# Mutating an antibody Fv against a HicB-like antitoxin

Target, a HicB-like antitoxin domain-containing protein: MMKFTVILEEGEDGYIIAHVPALKGCHTQGKTRDEALKNAKEAIEAYIGSLKKHNEPVPEDVNAVVIDA

Starting Fv: VH: QVQLVESGGGVVRPGRSLRLSCAASGFTFSDYSMNWVRQAPGKGLEWVAYISYDSSNKYYRDSVKGRFTISRDDSKNTLYLQMNSLRTEDTAVYYCARDDYEEDGGIRILLGMEVWGLGTTVTVSS VL: DIVMTQSPLSLSVTPGEPASISCRSSQSLVYGKNAKLLDWYLQKPGHSPQLLIYLGSNRASGVPDRFSGSGSGTEYTLKISRVEAEDVGVYYCMQRYQTPYTFGQGTKLEIK

Folding the sequences together gives this model.
Amino acid sequence: MMKFTVILEEGEDGYIIAHVPALKGCHTQGKTRDEALKNAKEAIEAYIGSLKKHNEPVPEDVNAVVIDA
Amino acid sequence: QVQLVESGGGVVRPGRSLRLSCAASGFTFSDYSMNWVRQAPGKGLEWVAYISYDSSNKYYRDSVKGRFTISRDDSKNTLYLQMNSLRTEDTAVYYCARDDYEEDGGIRILLGMEVWGLGTTVTVSS
Amino acid sequence: DIVMTQSPLSLSVTPGEPASISCRSSQSLVYGKNAKLLDWYLQKPGHSPQLLIYLGSNRASGVPDRFSGSGSGTEYTLKISRVEAEDVGVYYCMQRYQTPYTFGQGTKLEIK
């Protein structure tokens, strides 16, 4: 079962930002941690769905700490 | 209780091989990416290698590429480091360390390396 | 490779006083908008390393709130608001921005 790694950070005014390193450009936010994570799950599903619709490969998960130089 | 225990260290001559093992218990080993980190006597920490939870990605520091191989056997809950063509500069205490995550419904939220073994000593000398 | 440079390399602190350790990277460790791929570890004498701070400023489970991390870009700081005897050991920063992952050279903290 494929899993996607998420990096959380706190933005201004307590907003929470969720990044998905394996999926280029995929990040979401919410006013709470739970909202940001819910939005991240939805964004991941939409991203994967778009890739499959266009016959593009689904990227393998990357640990946020492994970025090719 | 979550635990990592390294073994397989010893004293060997340059050019020889050793295989280190890291036995995991108290957690679902197959869910976690793993690292080897070493520390030469009196020196600082040095990252050696990484393996993803499904073994699809492996990364090494340059000084060990081609000589060391990280692997895992999830049926035995064990991480390995095969060390060939050992050099004196490989002398160190070797730790295994688990990348930690918070699980949340098909995603995993990155933390740091919270679980470390006690280390196993490798000495490479003439 | 990303070079991590710590200062000071040695620090002697009176109990109850603050301490500050800095870590400079040879390139930015910021991913995306503001995610800081920098962790802090403590190795107490005779022990394995233990995680203190991950992703710039988040305290690991069980780490007292007297420890705090801050910084962005290429400069990061670990602060101890009131040093206690149990804080003795060597502190390392580590970048997780790209392989090979690299540690700073360490800062040894001693009690006066």

Residues are numbered sequentially along each chain, not by an antibody scheme. All structures and effects here are computational: a prediction, not an assay, decided each outcome.

The site centered on the target strand running from F4 to E10. In CDR-H3, heavy-chain R108 and L110 hydrogen-bonded to this strand backbone to backbone, while I107 and I109 packed against the strand and a neighboring helix. Heavy-chain acidic residues formed salt bridges with target K3, R33 and K41. The light chain covered target I7, E9, H19, P21 and I67.

Each variant was compared with the reference, the best design up to that point.

## Heavy-chain N57->Q

According to the prediction, this variant bound about as well as the starting Fv. In CDR-H2, N57 only grazed target E60 and D61, whereas the longer glutamine hydrogen-bonded to the D61 backbone. The extra bond brought no clear benefit, and the mutation was set aside.

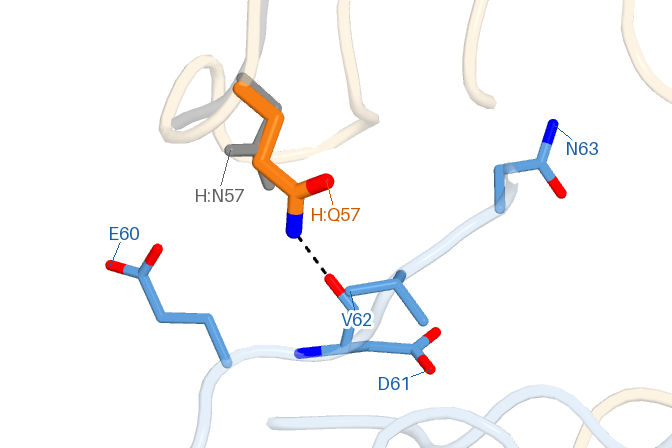
Heavy-chain N57->Q, with the old side chain gray, the new one orange and target E60 to N63 blue. These views use one predicted model apiece and draw its polar contacts as dashes; some don't hold up in repeat predictions, and the text doesn't count them.

## Heavy-chain G106->F + light-chain R96->G

Our model suggested that this pair hindered recognition of the target. Heavy-chain G106, in CDR-H3, had brushed target M2 to F4, and light-chain R96, in CDR-L3, had brushed N63 to V65. The variant could not be placed reliably, so its contacts could not explain the loss.

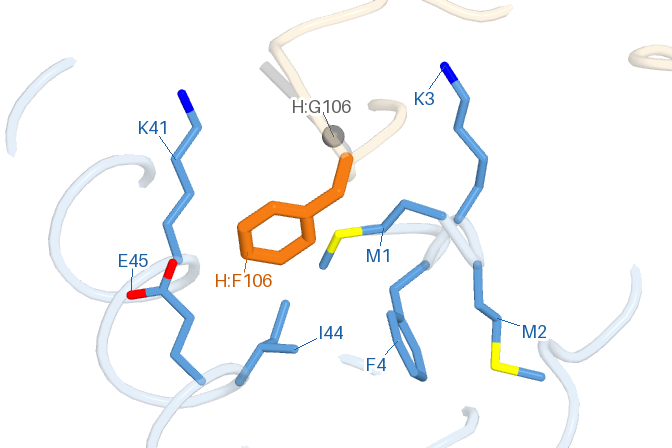
Heavy-chain G106->F with target M1 to F4, K41, I44 and E45.

## Heavy-chain Y50->W + I109->T

Introduced into the reference, these mutations produced a predicted loss in binding. Y50 had rested against target N63, and I109 against L8 and L37. No dependable complex emerged. A small polar threonine may have suited those leucines poorly, though the bulkier tryptophan could also have been responsible.

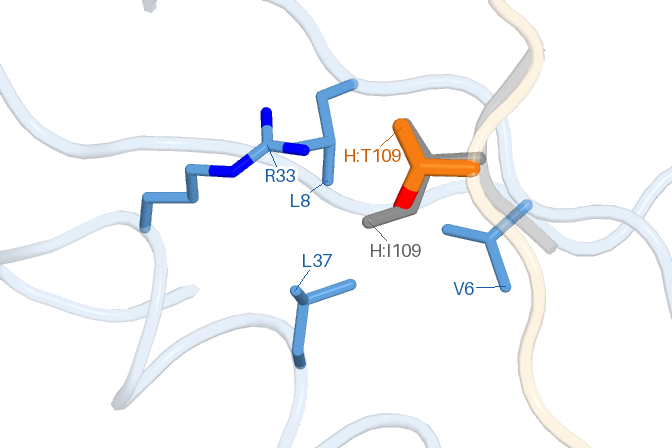
Heavy-chain I109->T with target V6, L8, R33 and L37.

## Light-chain A35->V + Q98->V

This variant was predicted to bind worse than the reference. In CDR-L1, A35 had packed against target E9 and hydrogen-bonded to it through its own backbone, while Q98 in CDR-L3 skimmed target V65, I67 and A69. A branched valine might have crowded E9, but the new arrangement was uncertain and neither mutation was tested alone.

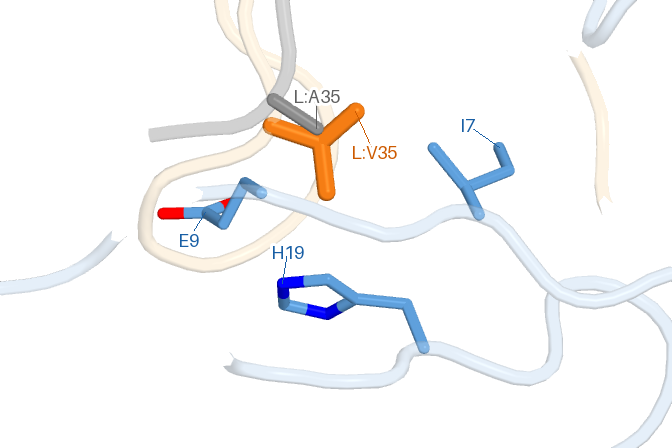
Light-chain A35->V with target I7, E9 and H19.

## Heavy-chain G106->F

Our model suggested that this mutation alone greatly enhanced recognition, and the variant became the reference. Where glycine had made little contact, phenylalanine packed against target M1, K41, I44 and E45 and formed a backbone hydrogen bond with F4. Heavy-chain R108 lost its hydrogen bond to target T5.

The ring probably helped by burying nonpolar surface, which the carbon stems of lysine and glutamate also offer. In hindsight, light-chain R96->G was the likely liability in the earlier pair.

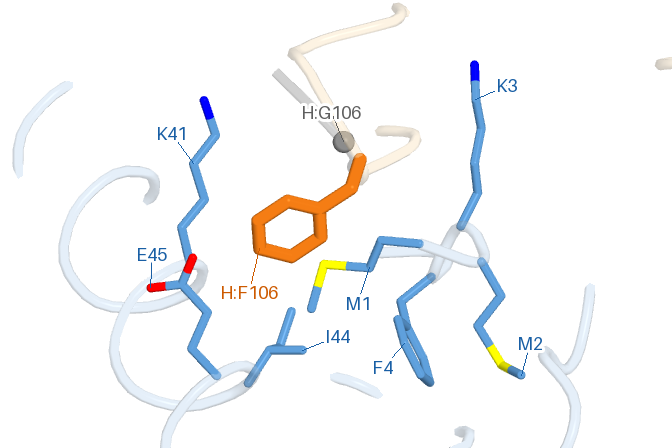
Heavy-chain G106->F with target M1, F4, K41, I44 and E45.

## Light-chain Y31->S + Y101->M

In the new reference, this pair produced a loss in computed binding. Y31, in CDR-L1, had covered target I7, H19 and P21, whereas serine scarcely reached H19. In CDR-L3, methionine packed against target V65, which Y101 had only grazed. That gain apparently could not replace the broad contact of the Y31 ring.

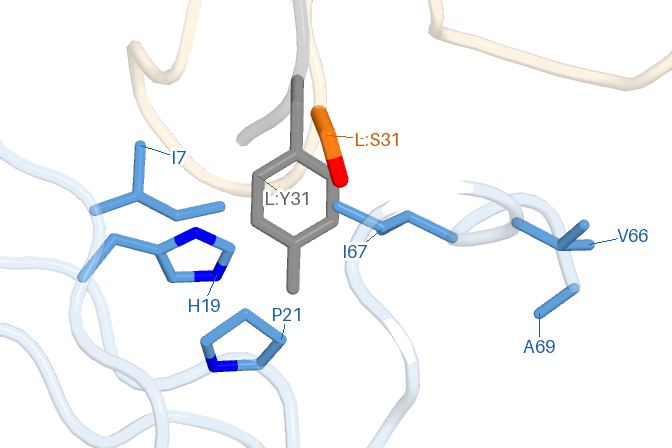
Light-chain Y31->S with target I7, H19, P21 and I67.

## Light-chain Y31->R

According to the prediction, the arginine variant bound worse than the reference. It left target I7, H19 and P21 to pack against I67 and hydrogen-bond to the backbone of A64 and V66. Light-chain Y101 gained contact with target V65, but light-chain N34 lost its bond to E9. This single mutation suggested that the ring's packing was worth more than the new polar contacts.

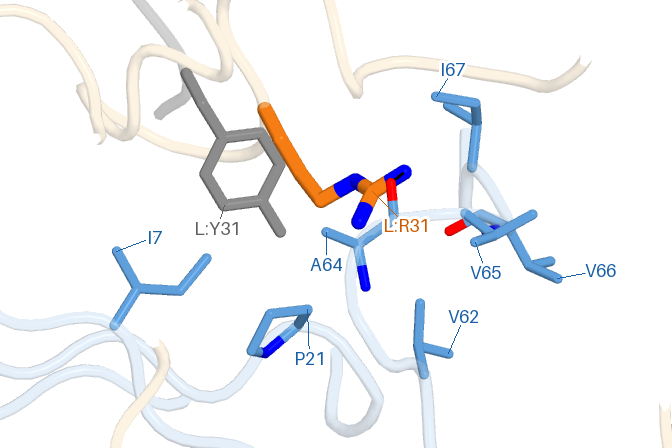
Light-chain Y31->R with target I7, P21 and A64 to I67.

## Heavy-chain Y53->L + R108->H

Our model suggested that these mutations severely hindered recognition. Y53, in CDR-H2, had hardly touched target N63, while R108 had lain against K3 and paired with the backbone of F4 and V6. Its central location made position 108 the likelier cause, but there was no reliable complex to confirm this.

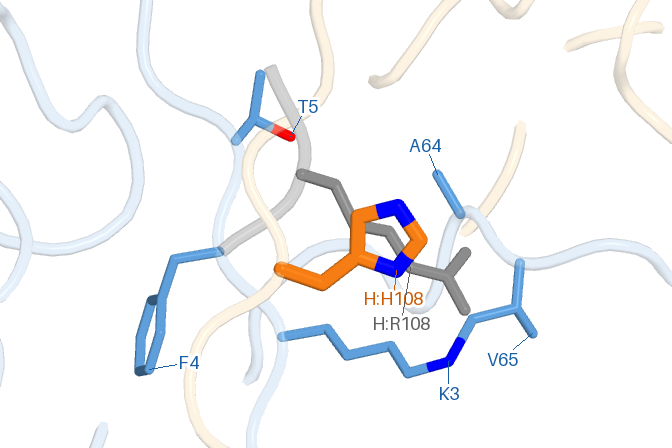
Heavy-chain R108->H with target K3, F4, T5, A64 and V65.

## Heavy-chain E102->D + F106->L

Together, these CDR-H3 mutations produced a large predicted loss in binding. E102 had formed a salt bridge with target R33, and F106 had packed against M1 and the helix. Aspartate keeps the charge with less reach, and leucine stays nonpolar with less surface. Either could have mattered, and the variant's placement was too uncertain to tell.

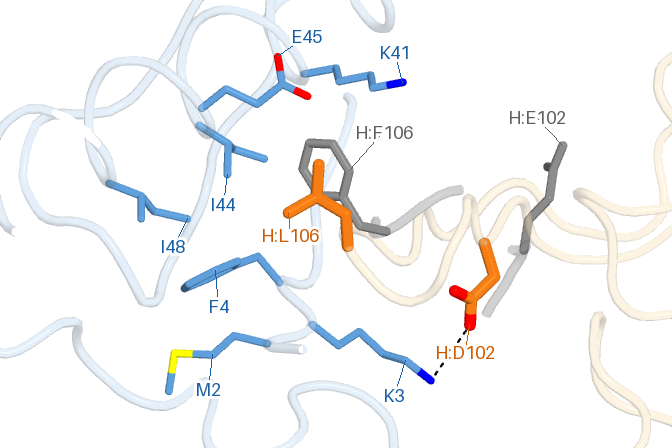
Heavy-chain F106->L + E102->D with target F4, K41, I44, E45 and I48.

## Heavy-chain Y50->N + R108->W

This variant was predicted to bind better and became the reference. N50 kept the hydrogen bond to target N63 without tyrosine's packing. W108 retained both the contact with target K3 and the backbone pairing with F4 and V6. Elsewhere, heavy-chain Y101 gained packing against target T5, and heavy-chain I107 against A40 and I44, while heavy-chain E103 lost its salt bridge to K3.

A broad, neutral ring may be a better neighbor for lysine than a positive arginine is, although the gain belonged to the pair.

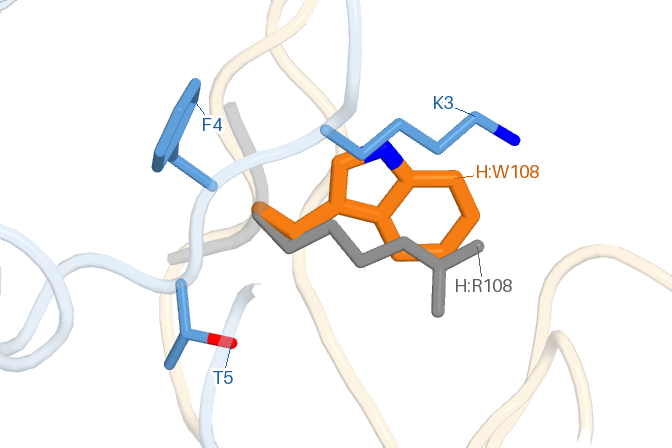
Heavy-chain R108->W with target K3, F4 and T5.

## Light-chain K33->A

Our model suggested that this mutation had little effect on recognition, and it was not kept. The CDR-L1 lysine had packed against target I17, while alanine only brushed H19. The I17 contact therefore seemed dispensable.

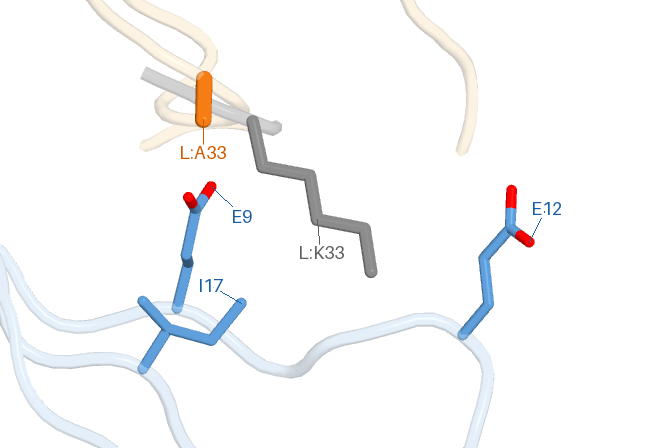
Light-chain K33->A with target E9, E12 and I17.

## Light-chain Y31->R + Y101->T

Introduced into the reference, this pair produced a large loss in modelled binding. Arginine traded target I7, H19, P21 and V65 for I67, and threonine gave up packing against A64. The Fv shifted, and heavy-chain S33, Y101 and I107 lost contacts with target N63, T5 and A40, respectively. The light-chain tyrosines may thus have helped position both chains.

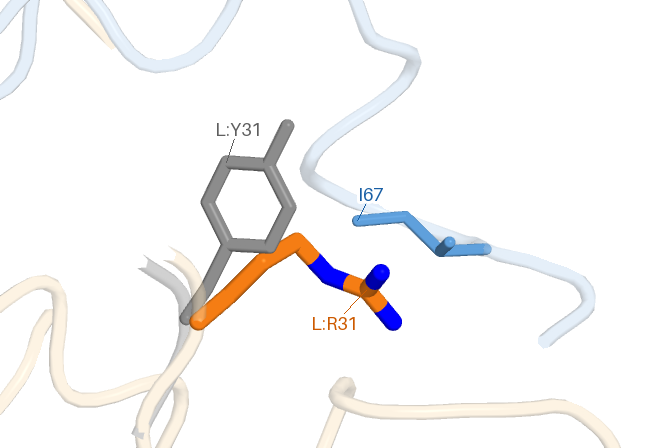
Light-chain Y31->R with target I67, the old binder laid onto the new pose.

## Heavy-chain N57->Q + I107->L

According to the prediction, this variant bound better than the reference, and both mutations were carried forward. Position 57 exchanged a hydrogen bond to target E60 for one to the D61 backbone. L107 kept target V6 and K41 but contacted L37 in place of A40 and I44.

Leucine branches farther from the backbone than isoleucine and may have fitted better between strand and helix. N57->Q had been neutral alone, but in a different reference, so its contribution here remained open.

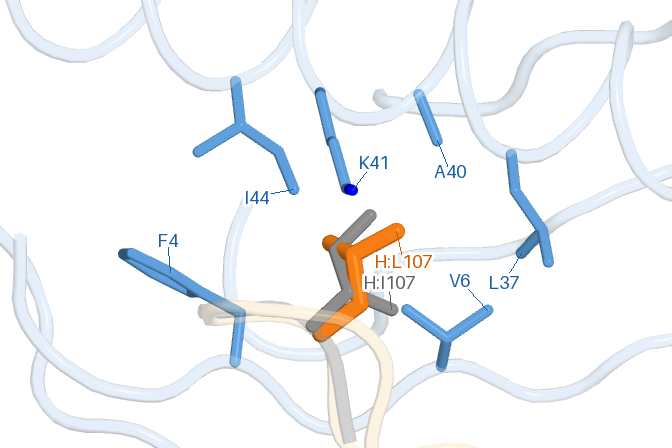
Heavy-chain I107->L with target V6, L37, A40, K41 and I44.

## Heavy-chain F106->V + W108->F

Our model suggested that this pair strongly hindered recognition. F106 had covered target M1, K41 and I44, W108 had covered K3, and both had bonded to the strand backbone. No trustworthy arrangement emerged, but shrinking both side chains plausibly removed packing that supported the strand pairing.

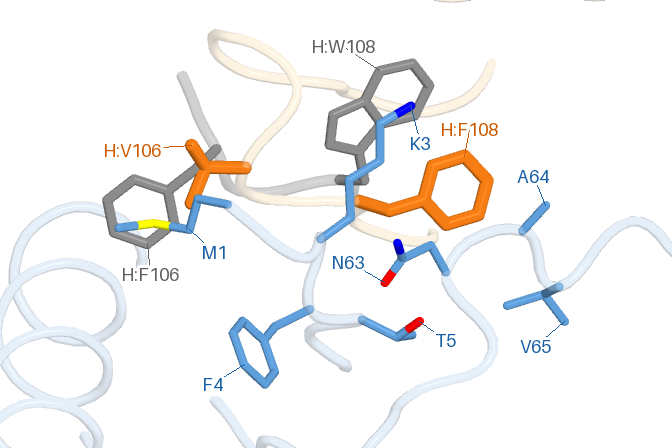
Heavy-chain W108->F + F106->V with target M1, K3 to T5 and N63 to V65.

## Heavy-chain I109->P + light-chain Y31->F

These mutations produced a steep drop in predicted binding, leaving the Fv's position uncertain. Heavy-chain I109 had packed against target V6, L8 and L37, and light-chain Y31 against I7, H19, P21 and V65. Phenylalanine keeps the ring, whereas proline lacks an amide hydrogen and tends to disrupt strands. Proline was therefore the stronger suspect, though it was not tested alone.

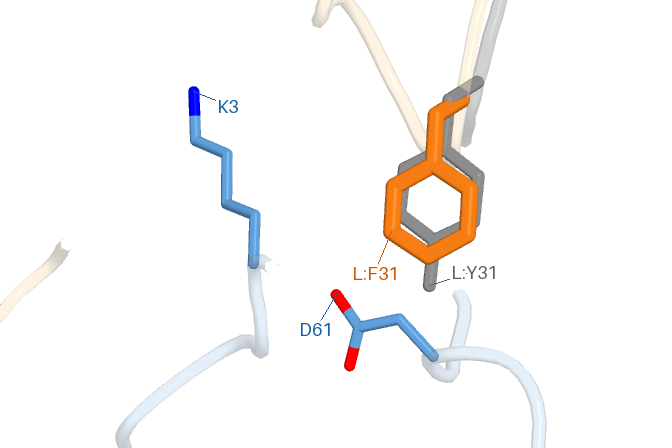
Light-chain Y31->F with target K3 and D61, the old binder laid onto the new pose.

## Heavy-chain N50->D + S56->T

This variant was predicted to bind much like the reference and was not kept. Aspartate lost the hydrogen bond to target N63, while threonine preserved serine's bond to E60 and added packing there. Heavy-chain L110 also lost contact with target I7. These changes may have cancelled out, or each may have mattered little.

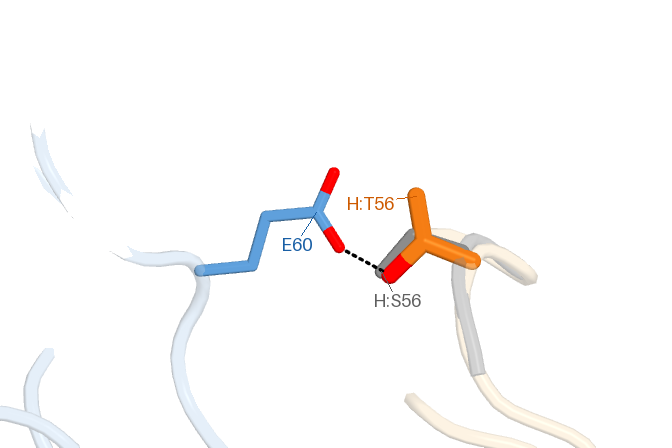
Heavy-chain S56->T with target E60.

## Heavy-chain Y101->H + L107->H

Our model suggested that the two histidines sharply hindered recognition. Position 101 lost its faint contacts with target T5 and N63, while H107 still touched V6, L37 and K41. Nearby, heavy-chain D104 lost its salt bridge to K41, and heavy-chain F106 lost its M1 packing and F4 backbone bond. New contacts from heavy-chain E103 to target K3 and light-chain L55 to target I7 did not compensate. A polar ring at 107 may have unsettled the loop despite keeping the same neighbors.

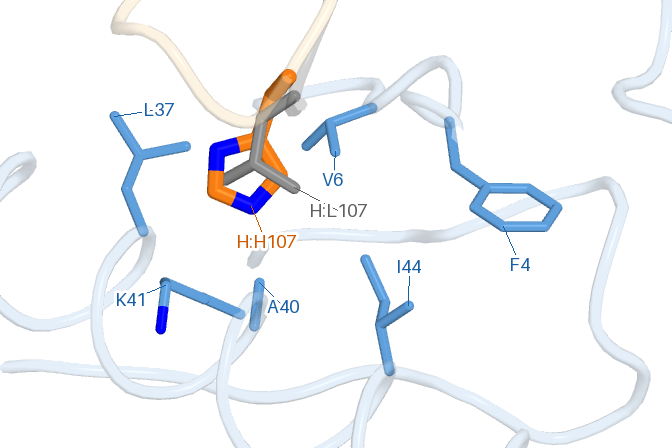
Heavy-chain L107->H with target F4, V6, L37 and K41.

## Heavy-chain I109->N + light-chain N34->R

Introduced into the reference, this pair produced a large predicted loss in binding, with no reliable complex. Heavy-chain I109 had sat against target V6, L8 and L37, a nonpolar patch unlikely to satisfy an amide. Light-chain N34 had hydrogen-bonded with target E9 and E10, so a bulky arginine there could also have contributed.

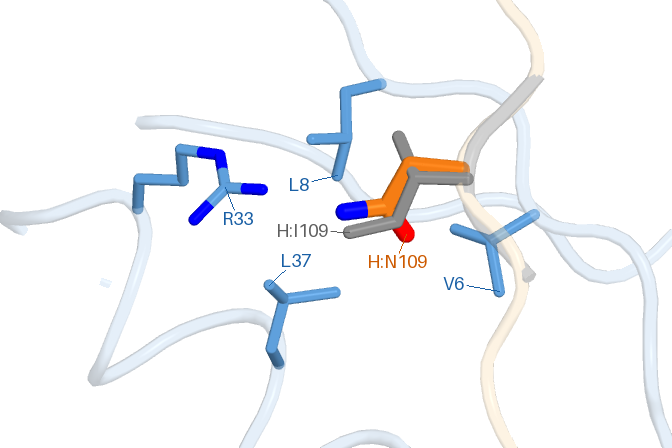
Heavy-chain I109->N with target V6, L8, R33 and L37.

## The best design: heavy-chain Y50->N + N57->Q + G106->F + I107->L + R108->W

With these mutations and an unchanged light chain, the Fv was predicted to bind far better than the start, and its interface was modelled with confidence.

Final Fv: VH: QVQLVESGGGVVRPGRSLRLSCAASGFTFSDYSMNWVRQAPGKGLEWVANISYDSSQKYYRDSVKGRFTISRDDSKNTLYLQMNSLRTEDTAVYYCARDDYEEDGFLWILLGMEVWGLGTTVTVSS VL: DIVMTQSPLSLSVTPGEPASISCRSSQSLVYGKNAKLLDWYLQKPGHSPQLLIYLGSNRASGVPDRFSGSGSGTEYTLKISRVEAEDVGVYYCMQRYQTPYTFGQGTKLEIK

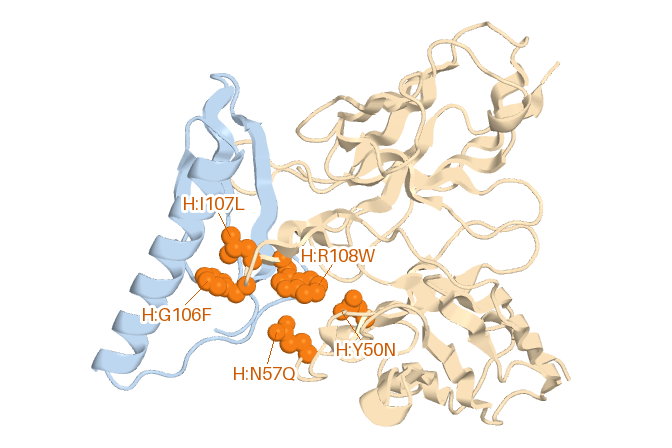
The final complex, with the target pale blue, the binder pale orange and side chains that differ from the start as orange spheres.

## What this target wants from a binder

The predictions favored a CDR-H3 that paired with the backbone of target F4 and V6 and carried large nonpolar side chains. The clearest gain came from phenylalanine at heavy-chain 106, against target M1, K41 and I44. The best design followed it with leucine at 107 and isoleucine at 109, both against target V6 and L37, tryptophan at 108 against K3, and leucine at 110 against I7.

Around that core, the predictions favored keeping light-chain Y31 over target I7, H19 and P21. The best design also retained salt bridges from heavy-chain D31, E102 and D104 to target K3, R33 and K41, and backbone bonds from light-chain N34 and A35 to target E9, though none was tested in isolation. Light-chain 33 and heavy-chain 50, 56 and 57 tolerated some substitutions.

The predictions disfavored variants with smaller side chains in place of heavy-chain F106, histidine at 107 or 108, or a polar residue or proline at 109, as well as those with serine or arginine at light-chain 31 or glycine at light-chain 96. Most of these warnings came from paired mutations, so they are firmer for the combinations than for any one residue.